# Designing a minibinder for a Corynebacterium DoxX family protein

The target is a DoxX family protein from Corynebacterium, or possibly one domain of it.

Target sequence: MSSDKARWGLTTLYTVAGFGHFVTPKPFEEIVPTYAPGTARFWNYLSGAGELGTAALLAAPNNKANKYGGLISAALLLAVWPGNFESVRQRLDRPWTEQIGWIARLPLQLPMIHASWKIWKGTTD

Starting binder: HHKDKDKDKDKDKDEDKEEEEILRIISKLQVLAMMMMKDAMVDYFVEAFGVDPDSDAAKLIDIIITIILLIQLNQPPPPQP

Backbone model:
């Protein structure tokens, strides 16, 4: 039961993030590494599609889809986590009231990664 | 001459403002999604710290995470990519 709320929370997270890549692509294009082959727009749209695909897997009425959605979610959350650290590092000159929320978000990534992993390991075919 | 700076600045300000508002909405919605996961987050940290789930320390963890999420909802961080 608590994993159902986590699954729907993750689904909502990826739906919002995925659509964000298409609605306002420029900020997301700016975070694509310069060494990546191809264009930043390509990677932005690919990432957005991947996030929407993850949301669809997590929302599907199919245990196997949910299971793989959990695996991909854990990988995505882990992959973006270093970027969240860099974002905080770049904003250390901001007021402490903003910093507390941003810094505190960093450890909140851990339970999200853990919940995703539990969906992958705990969902039965 | 790059002088249309006054006019370009005004248009850039309007576009930047609209873009910032959209990003703020996206980030706020992501925080709301994280709030759906609050109990899982509390359970994770209660277990990680080795705290009795029925203790006052577990209640404090719940309160702290709730406050963090409310602060983020009021001042959303940059949206997760």
């Amino acid at each position: 039961m608590s994993s159902d709320k986590a699954r729907w929370g993750l689904t909502t997270l990826y739906t919002v993030a995925g659509f964000g890549h298409f609605v306002t692509p420029k900020p997301f294009e700016e975070i694509v590494p310069t060494y990546a082959p191809g264009t930043a727009r390509f990677w932005n749209y690919l990432s957005g599609a991947g996030e929407l695909g993850t949301a669809a897997l997590l929302a599907a009425p199919n245990n196997k889809a949910n299971k793989y959605g959990g695996l991909i979610s854990a990988a995505l959350l882990l992959a973006v986590w270093p970027g969240n650290f860099e974002s905080v590092r770049q904003r250390l000159d901001r007021p402490w009231t903003e910093q507390i929320g941003w810094i505190a978000r960093l450890p909140l990534q851990l339970p999200m990664i853990h919940a995703s992993w539990k969906i992958w390991k705990g969902t039965t075919d | 001459h790059h002088k249309d700076k006054d006019k370009d600045k005004d248009k850039d300000k309007d576009e930047d403002k609209e873009e910032e508002e959209i990003l703020r909405i996206i980030s706020k919605l992501q925080v709301l999604a994280m709030m759906m996961m609050k109990d899982a987050m509390v359970d994770y940290f209660v277990e990680a710290f080795g705290v009795d789930p029925d203790s006052d320390a577990a209640k404090l963890i719940d309160i702290i995470i709730t406050i963090i999420l409310l602060i983020q909802l009021n001042q959303p961080p940059p949206p997760q990519p």

All structures and binding effects here are model predictions, and experiments might show something different.

## 1. M34F

My colleague thinks the M34F mutant is predicted to bind more poorly than the reference, meaning the best design so far. Is that true?

Prediction: Yes, far more poorly, so the starting binder remains the reference. In the binder's first helix, M34 lies against target L108 and M112. Phenylalanine keeps M112 but trades L108 for L13 and R105, while the binder's tail loses contacts with target W102 and R105. A rigid ring may crowd a space that a flexible chain fits.

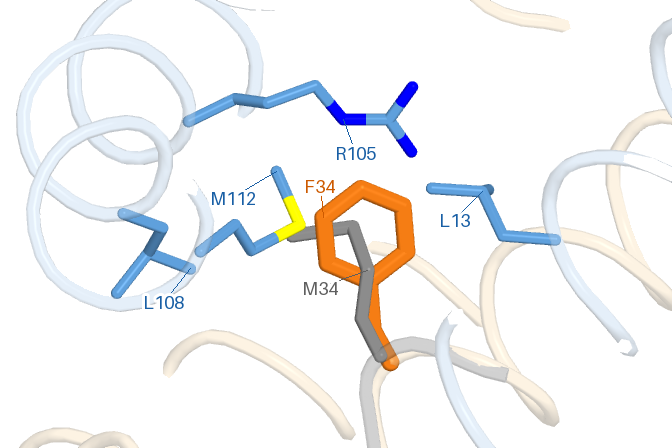
M34F beside target L13, R105, L108 and M112, with the old side chain gray, the new one orange and target residues blue. These views use one predicted model apiece and draw its polar contacts as dashes; the discussion ignores those that don't recur across predictions.

## 2. F45Y

Would F45Y strengthen the binder's modelled grip?

Prediction: No, binding stays roughly where it was, and the mutation is not kept. This first-helix ring rests on target P107 and P111. Tyrosine retains P111 and hydrogen-bonds to the P107 backbone, which may only compensate for the nonpolar contact it replaces.

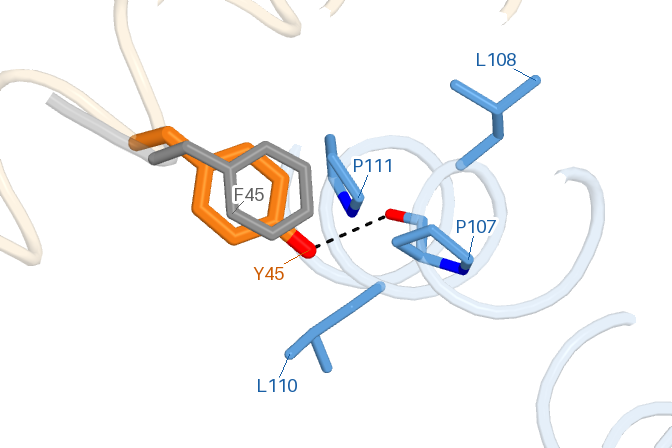
F45Y with target P107, L108, L110 and P111.

## 3. Y44H, Q75R, Q80H, P81R

Would you expect Y44H, Q75R, Q80H and P81R to destabilise the complex?

Prediction: Yes, severely, and the mutant cannot be placed reliably. In the reference, binder Y44 covers target L110, P111 and H114, and the tail's P81 touches target I31 and V80. Q75 and Q80 make only glancing contact. Polar or charged replacements may suit these largely nonpolar patches poorly, but no single mutation can be blamed.

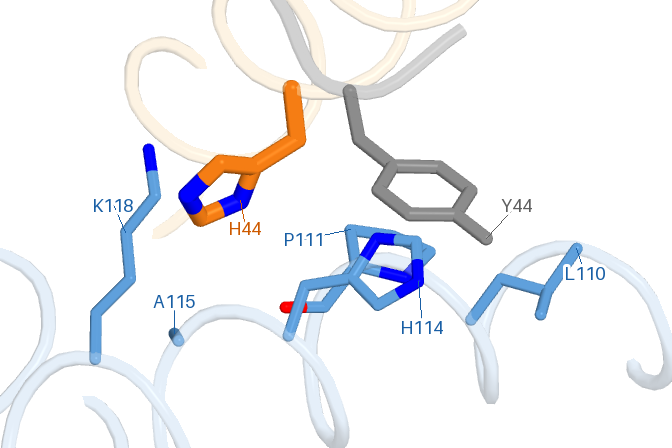
Y44H with target L110, P111, H114, A115 and K118.

## 4. E19Q

If we introduced E19Q, should we expect the binder to improve?

Prediction: No, expect no meaningful change, so the reference stands. Glutamate and glutamine both touch target P27 from the binder's first helix, suggesting that the negative charge contributes little.

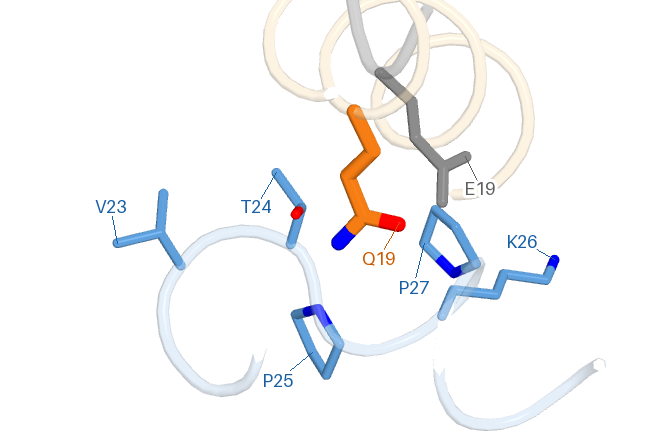
E19Q with target V23, T24, P25, K26 and P27.

## 5. P81V

Is my colleague right that P81V should bind more poorly than the reference?

Prediction: No, computed binding is comparable, and proline stays. At the binder's last position, valine keeps target I31 and V80, adds H21, and hydrogen-bonds through its backbone to target N84. Binder Q72 loses touch with target R105, and the added contacts bring no evident net benefit.

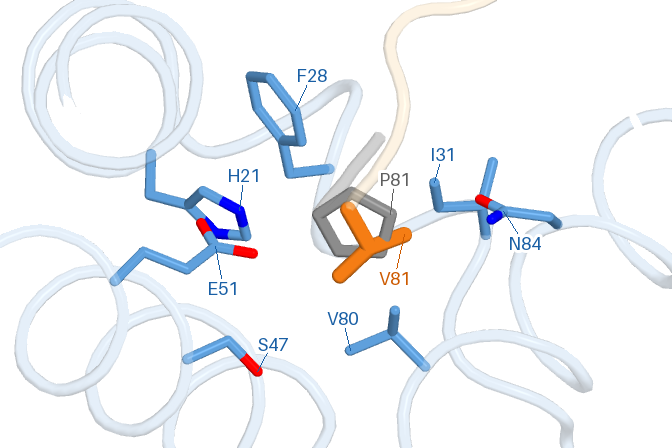
P81V with target H21, F28, I31, S47, E51, V80 and N84.

## 6. Q80R

Would Q80R tighten the predicted hold on the target?

Prediction: No, it weakens the modelled grip greatly. The tail's Q80 sits loosely among target residues including F28, L77, R105 and M112. Arginine lies against target P27 instead, and binder P78 loses its backbone hydrogen bond to target R105. A positive charge may be unwelcome in this mostly nonpolar site, which already holds an arginine.

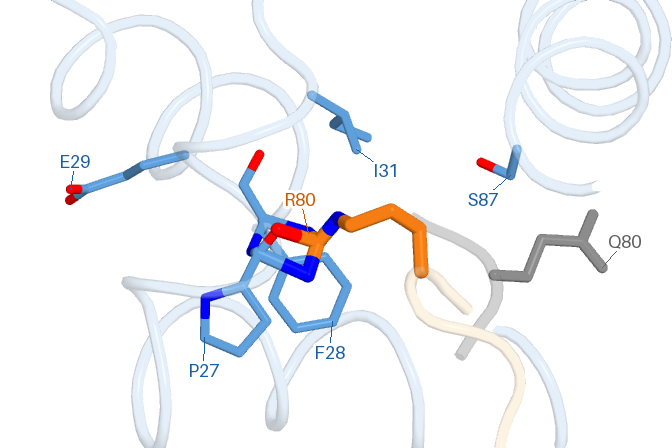
Q80R with target P27, F28, E29, I31 and S87, the old binder laid onto the new pose.

## 7. E19N, A33M, A40T, L69A

Are E19N, A33M, A40T and L69A likely to destabilise the complex?

Prediction: Yes, greatly, and no dependable pose emerges. Binder A33 originally fits against target T12 and L13, where methionine may be too large. E19 touches target P27, while A40 and L69 hardly reach the target. The individual effects cannot be separated.

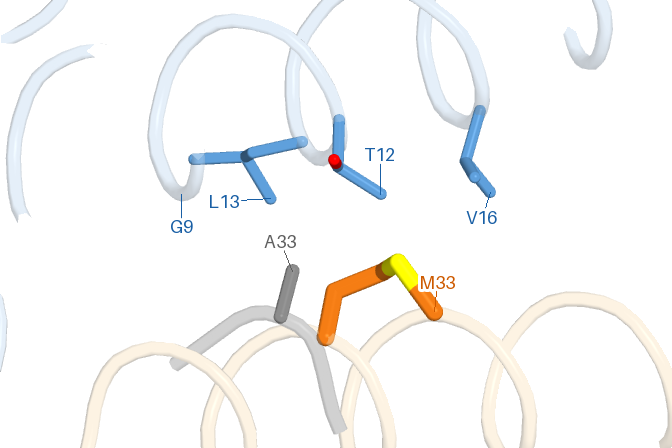
A33M with target G9, T12, L13 and V16.

## 8. M36E

Should we expect an improvement from M36E?

Prediction: No, expect a decline. From the first helix, M36 rests against target W8 and G9, whereas glutamate retains only G9. Methionine's nonpolar chain probably makes a better partner for the tryptophan ring than a carboxylate does.

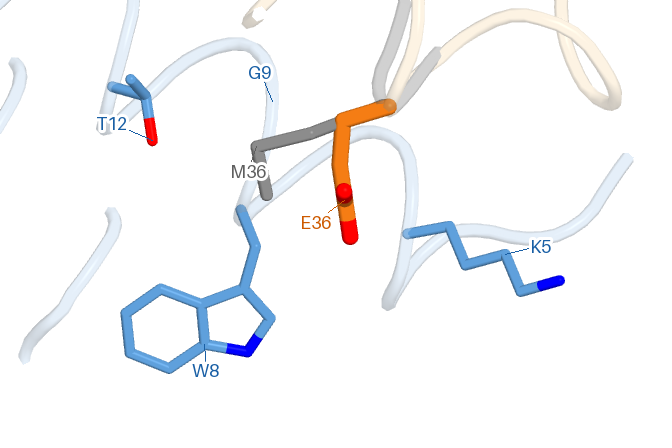
M36E with target K5, W8, G9 and T12.

## 9. E19P, A33L, M37Y, Y44K

A colleague expects E19P, A33L, M37Y and Y44K together to weaken binding. Do you agree?

Prediction: Yes, the computed loss is large, and the pose is uncertain. Binder M37 normally nestles among target A6, G9, L10 and M112. Enlarging both it and A33 could cause crowding, proline could disrupt the helix, and lysine removes the ring covering target P111. Any of these might contribute.

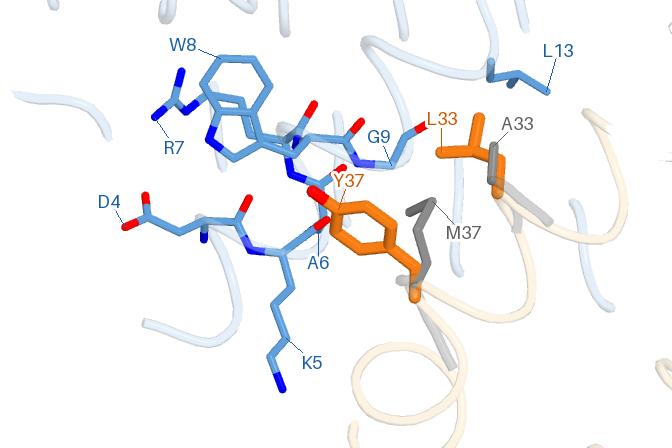
M37Y and A33L with target D4 through G9 and L13, the mutant laid onto the earlier design's pose.

## 10. E19M

Would E19M strengthen the modelled grip?

Prediction: No, it stays about the same, and the reference is unchanged. Methionine touches target P27 just as glutamate and glutamine do, so this position appears fairly indifferent to polarity.

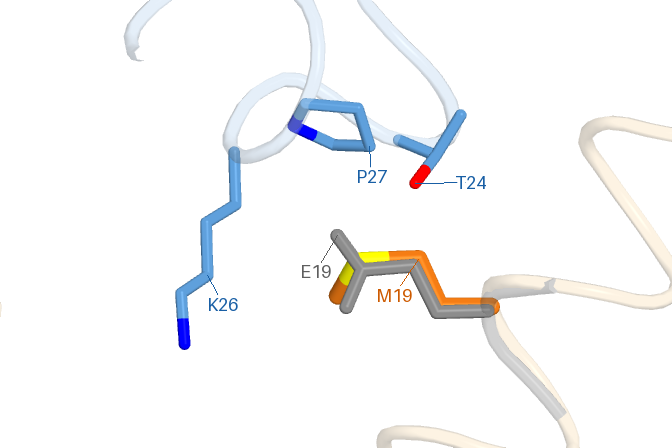
E19M with target T24, K26 and P27.

## 11. Q80M

Would you expect Q80M to destabilise the complex?

Prediction: No, the complex is likely stabilised, and this mutant becomes the reference. Where the tail's glutamine makes only fleeting contacts, methionine settles against target L13 and Q109. A flexible, uncharged, nonpolar chain seems to suit this site, consistent with arginine's poor showing.

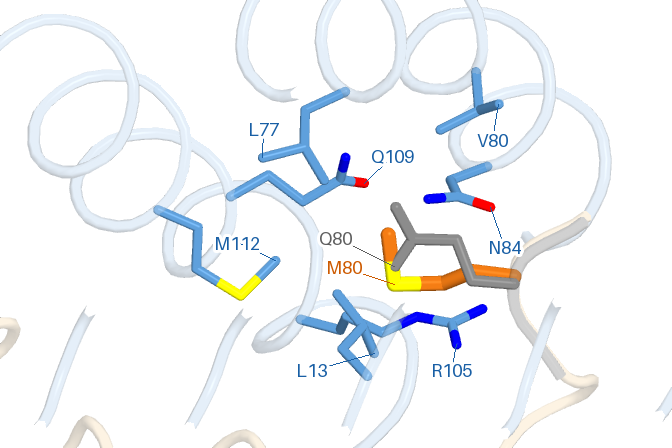
Q80M with target L13, L77, V80, N84, R105, Q109 and M112.

## 12. E19N, Y44E, F45L, P76F

If we introduced E19N, Y44E, F45L and P76F, should the binder improve?

Prediction: No, expect a steep decline. Binder N19 hydrogen-bonds to target T24, and E44 forms a salt bridge with target K118. However, position 44 loses target L110, position 45 loses P107, and F76 finds no lasting partner. The polar gains may not repay the loss of the aromatic rings at 44 and 45, though neither change is isolated.

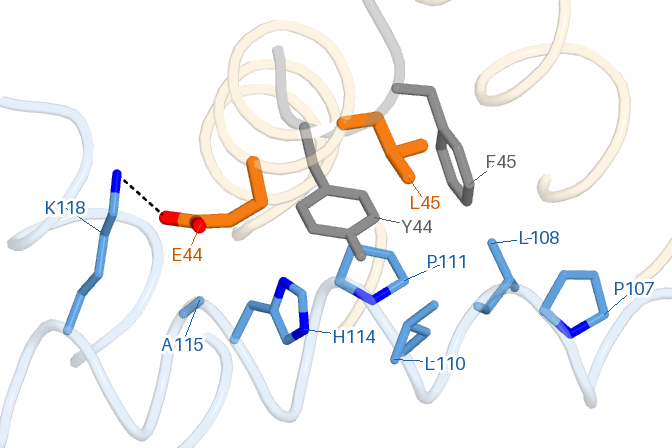
Y44E and F45L with target P107, L108, L110, P111, H114, A115 and K118.

## 13. I26L, L29W, M34R, A40V

Is it true, as my colleague thinks, that I26L, L29W, M34R and A40V should lower affinity?

Prediction: No, predicted binding is comparable, and none is carried forward. Binder L26 retains target V16 and G20, W29 retains V16, and V40 reaches K5 and A6. R34 loses target L108 and approaches the like-charged R105, but keeps M112, perhaps because it is flexible like methionine. Gains and losses may cancel.

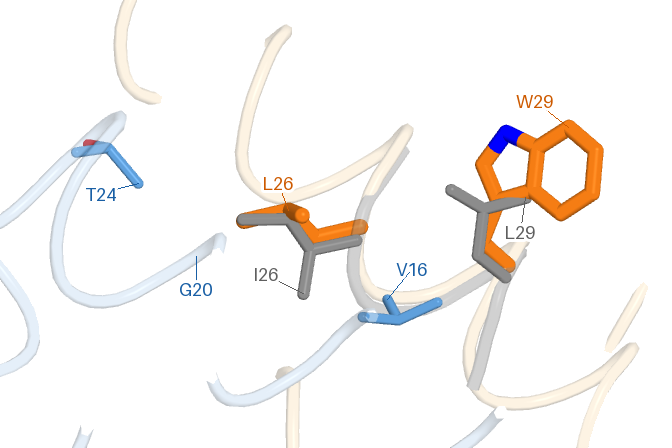
I26L and L29W with target V16, G20 and T24.

## 14. I22L, A33G, A40L, Q72R

Would I22L, A33G, A40L and Q72R strengthen the predicted grip?

Prediction: No, they weaken it. Binder L22 adds target V23, and L40 reaches A6, P111 and A115. But G33 largely withdraws from target T12 and L13, and in the second helix R72 loses glutamine's hydrogen bond to the target G101 backbone. Either loss could matter.

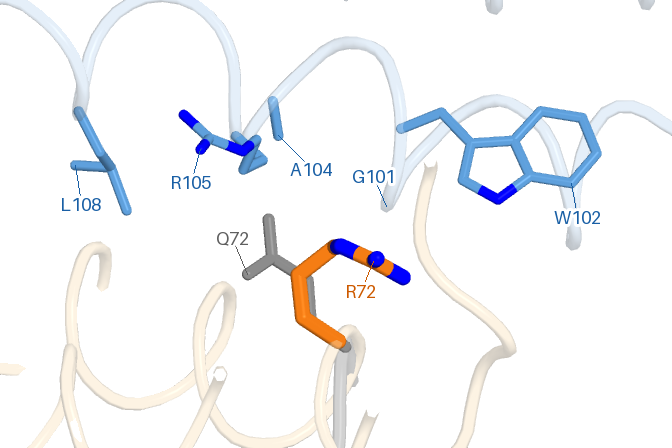
Q72R with target G101, W102, A104, R105 and L108.

## 15. E19Q, A40D, I71Y, Q75M

Would you expect E19Q, A40D, I71Y and Q75M to destabilise the complex?

Prediction: No, it is likely stabilised, and all four mutations join Q80M in the new reference. Binder I71 only grazes the target, whereas tyrosine hydrogen-bonds to the T97 backbone and rests on G101. D40 meets target S2 and A6, Q19 keeps P27, and M75 remains marginal. Positions 40 and 71 are plausible contributors, but neither is tested alone.

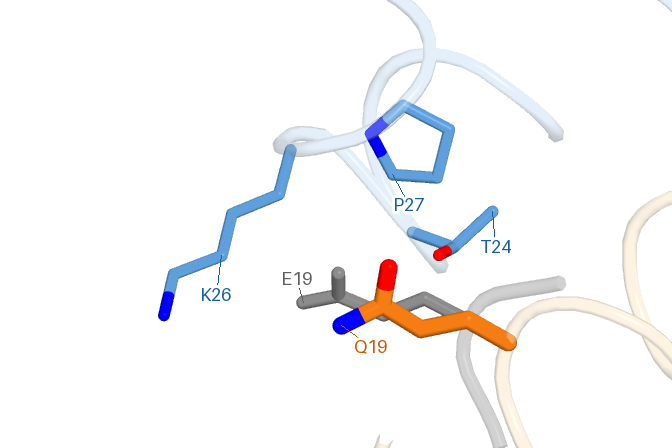
E19Q with target T24, K26 and P27.

## 16. Q19L, M34N, I68L, L69A

Should we expect Q19L, M34N, I68L and L69A to improve the binder?

Prediction: No, expect a large decline. Binder N34 gives up target L108 and M112, and A69 nearly loses L108 as well. L19 shifts from target P27 to T24, while L68 keeps A104. Shortening the side chains around target L108 may leave this nonpolar patch poorly filled, although the blame cannot be apportioned.

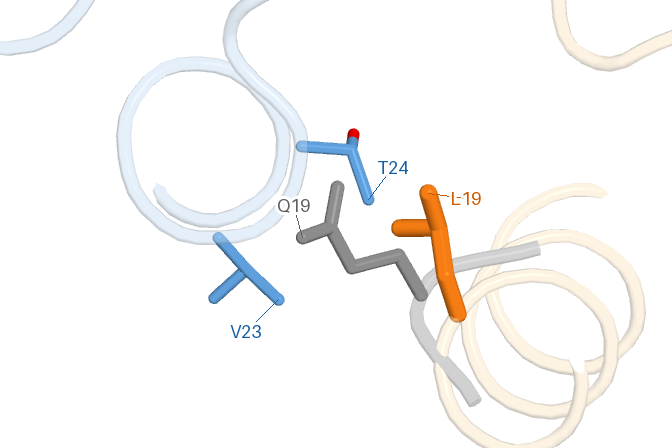
Q19L with target V23 and T24, the old binder laid onto the new pose.

## 17. P78S

My colleague suspects P78S would bind more poorly than the reference. What is your opinion?

Prediction: No, modelled binding is comparable, and the reference stands. In the tail, serine still touches target W102, but the backbone hydrogen bond to R105 disappears, as do binder P77's contacts with both. A new hydrogen bond from binder Q72 to target R105 may compensate.

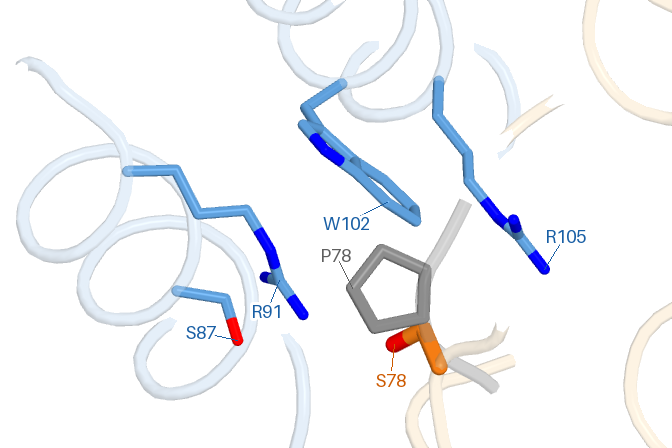
P78S with target S87, R91, W102 and R105.

## 18. L23W

Would L23W strengthen the computed grip?

Prediction: No, it weakens it. Both side chains reach target P27 and F28 from the first helix, so these contacts alone do not explain the decline. Binder Q19 and P77 lose their target contacts, hinting that the bulky ring shifts the fit.

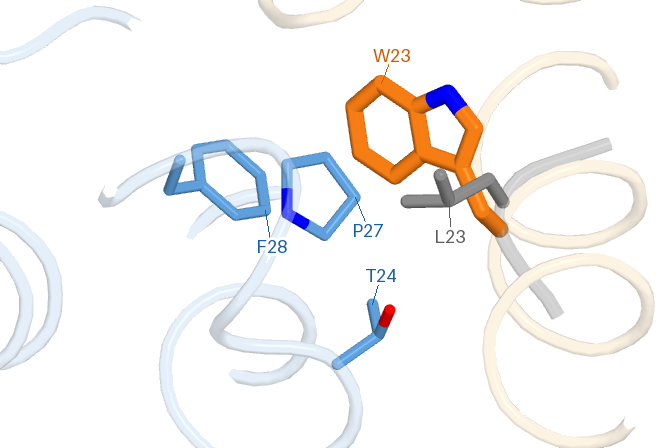
L23W with target T24, P27 and F28.

## 19. L29G

Would you expect L29G to destabilise the complex?

Prediction: No, stability likely stays the same, and leucine is retained. Glycine all but abandons target V16. Since tryptophan also appears here in a mutant with comparable predicted binding, this first-helix contact seems dispensable.

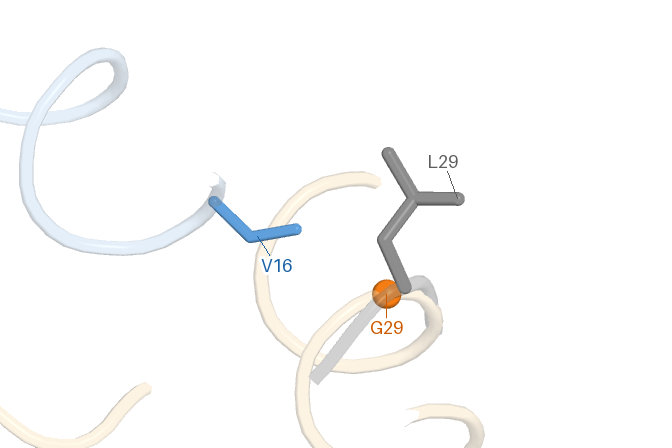
L29G with target V16.

## The final design

Mutant 15 is the best overall, carrying E19Q, A40D, I71Y, Q75M and Q80M. It is predicted to bind better than the starting design, with a confidently modelled interface.

Final binder: HHKDKDKDKDKDKDEDKEQEEILRIISKLQVLAMMMMKDDMVDYFVEAFGVDPDSDAAKLIDIIITIILLYQLNMPPPPMP

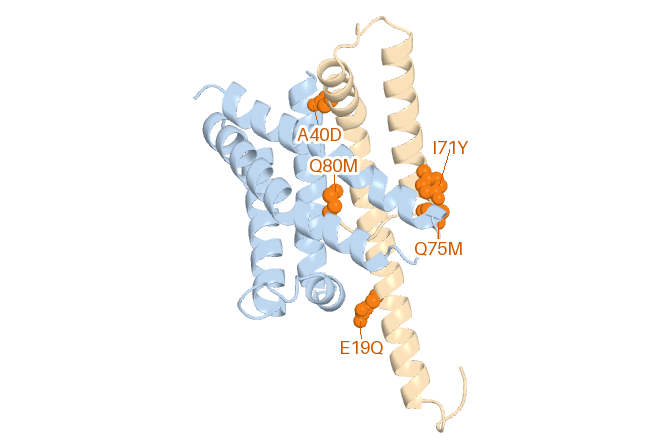
The final complex, with the target pale blue, the binder pale orange and side chains that differ from the start as orange spheres.

## What does this target want from a binder?

The predictions favor a largely nonpolar first helix, with leucine at 23 against target P27 and F28, and methionine at 34 and 36 against target L108, M112 and W8. Binder A33, M37, M41, Y44 and F45 continue this surface, though the case for small size at 33 and a ring at 44 rests on combined mutations. Positions 19 and 29 appear tolerant.

In the second helix, the favored design has Y71 and Q72 hydrogen-bonding to the target backbone at T97 and G101. In the tail, methionine at 80, against target L13 and Q109, gives the only predicted gain traceable to one mutation.

The predictions argue against bulky rings at 23 and 34, glutamate at 36 and arginine at 80. They also discourage trading nonpolar coverage of the target's P107 to M112 stretch for short or charged side chains.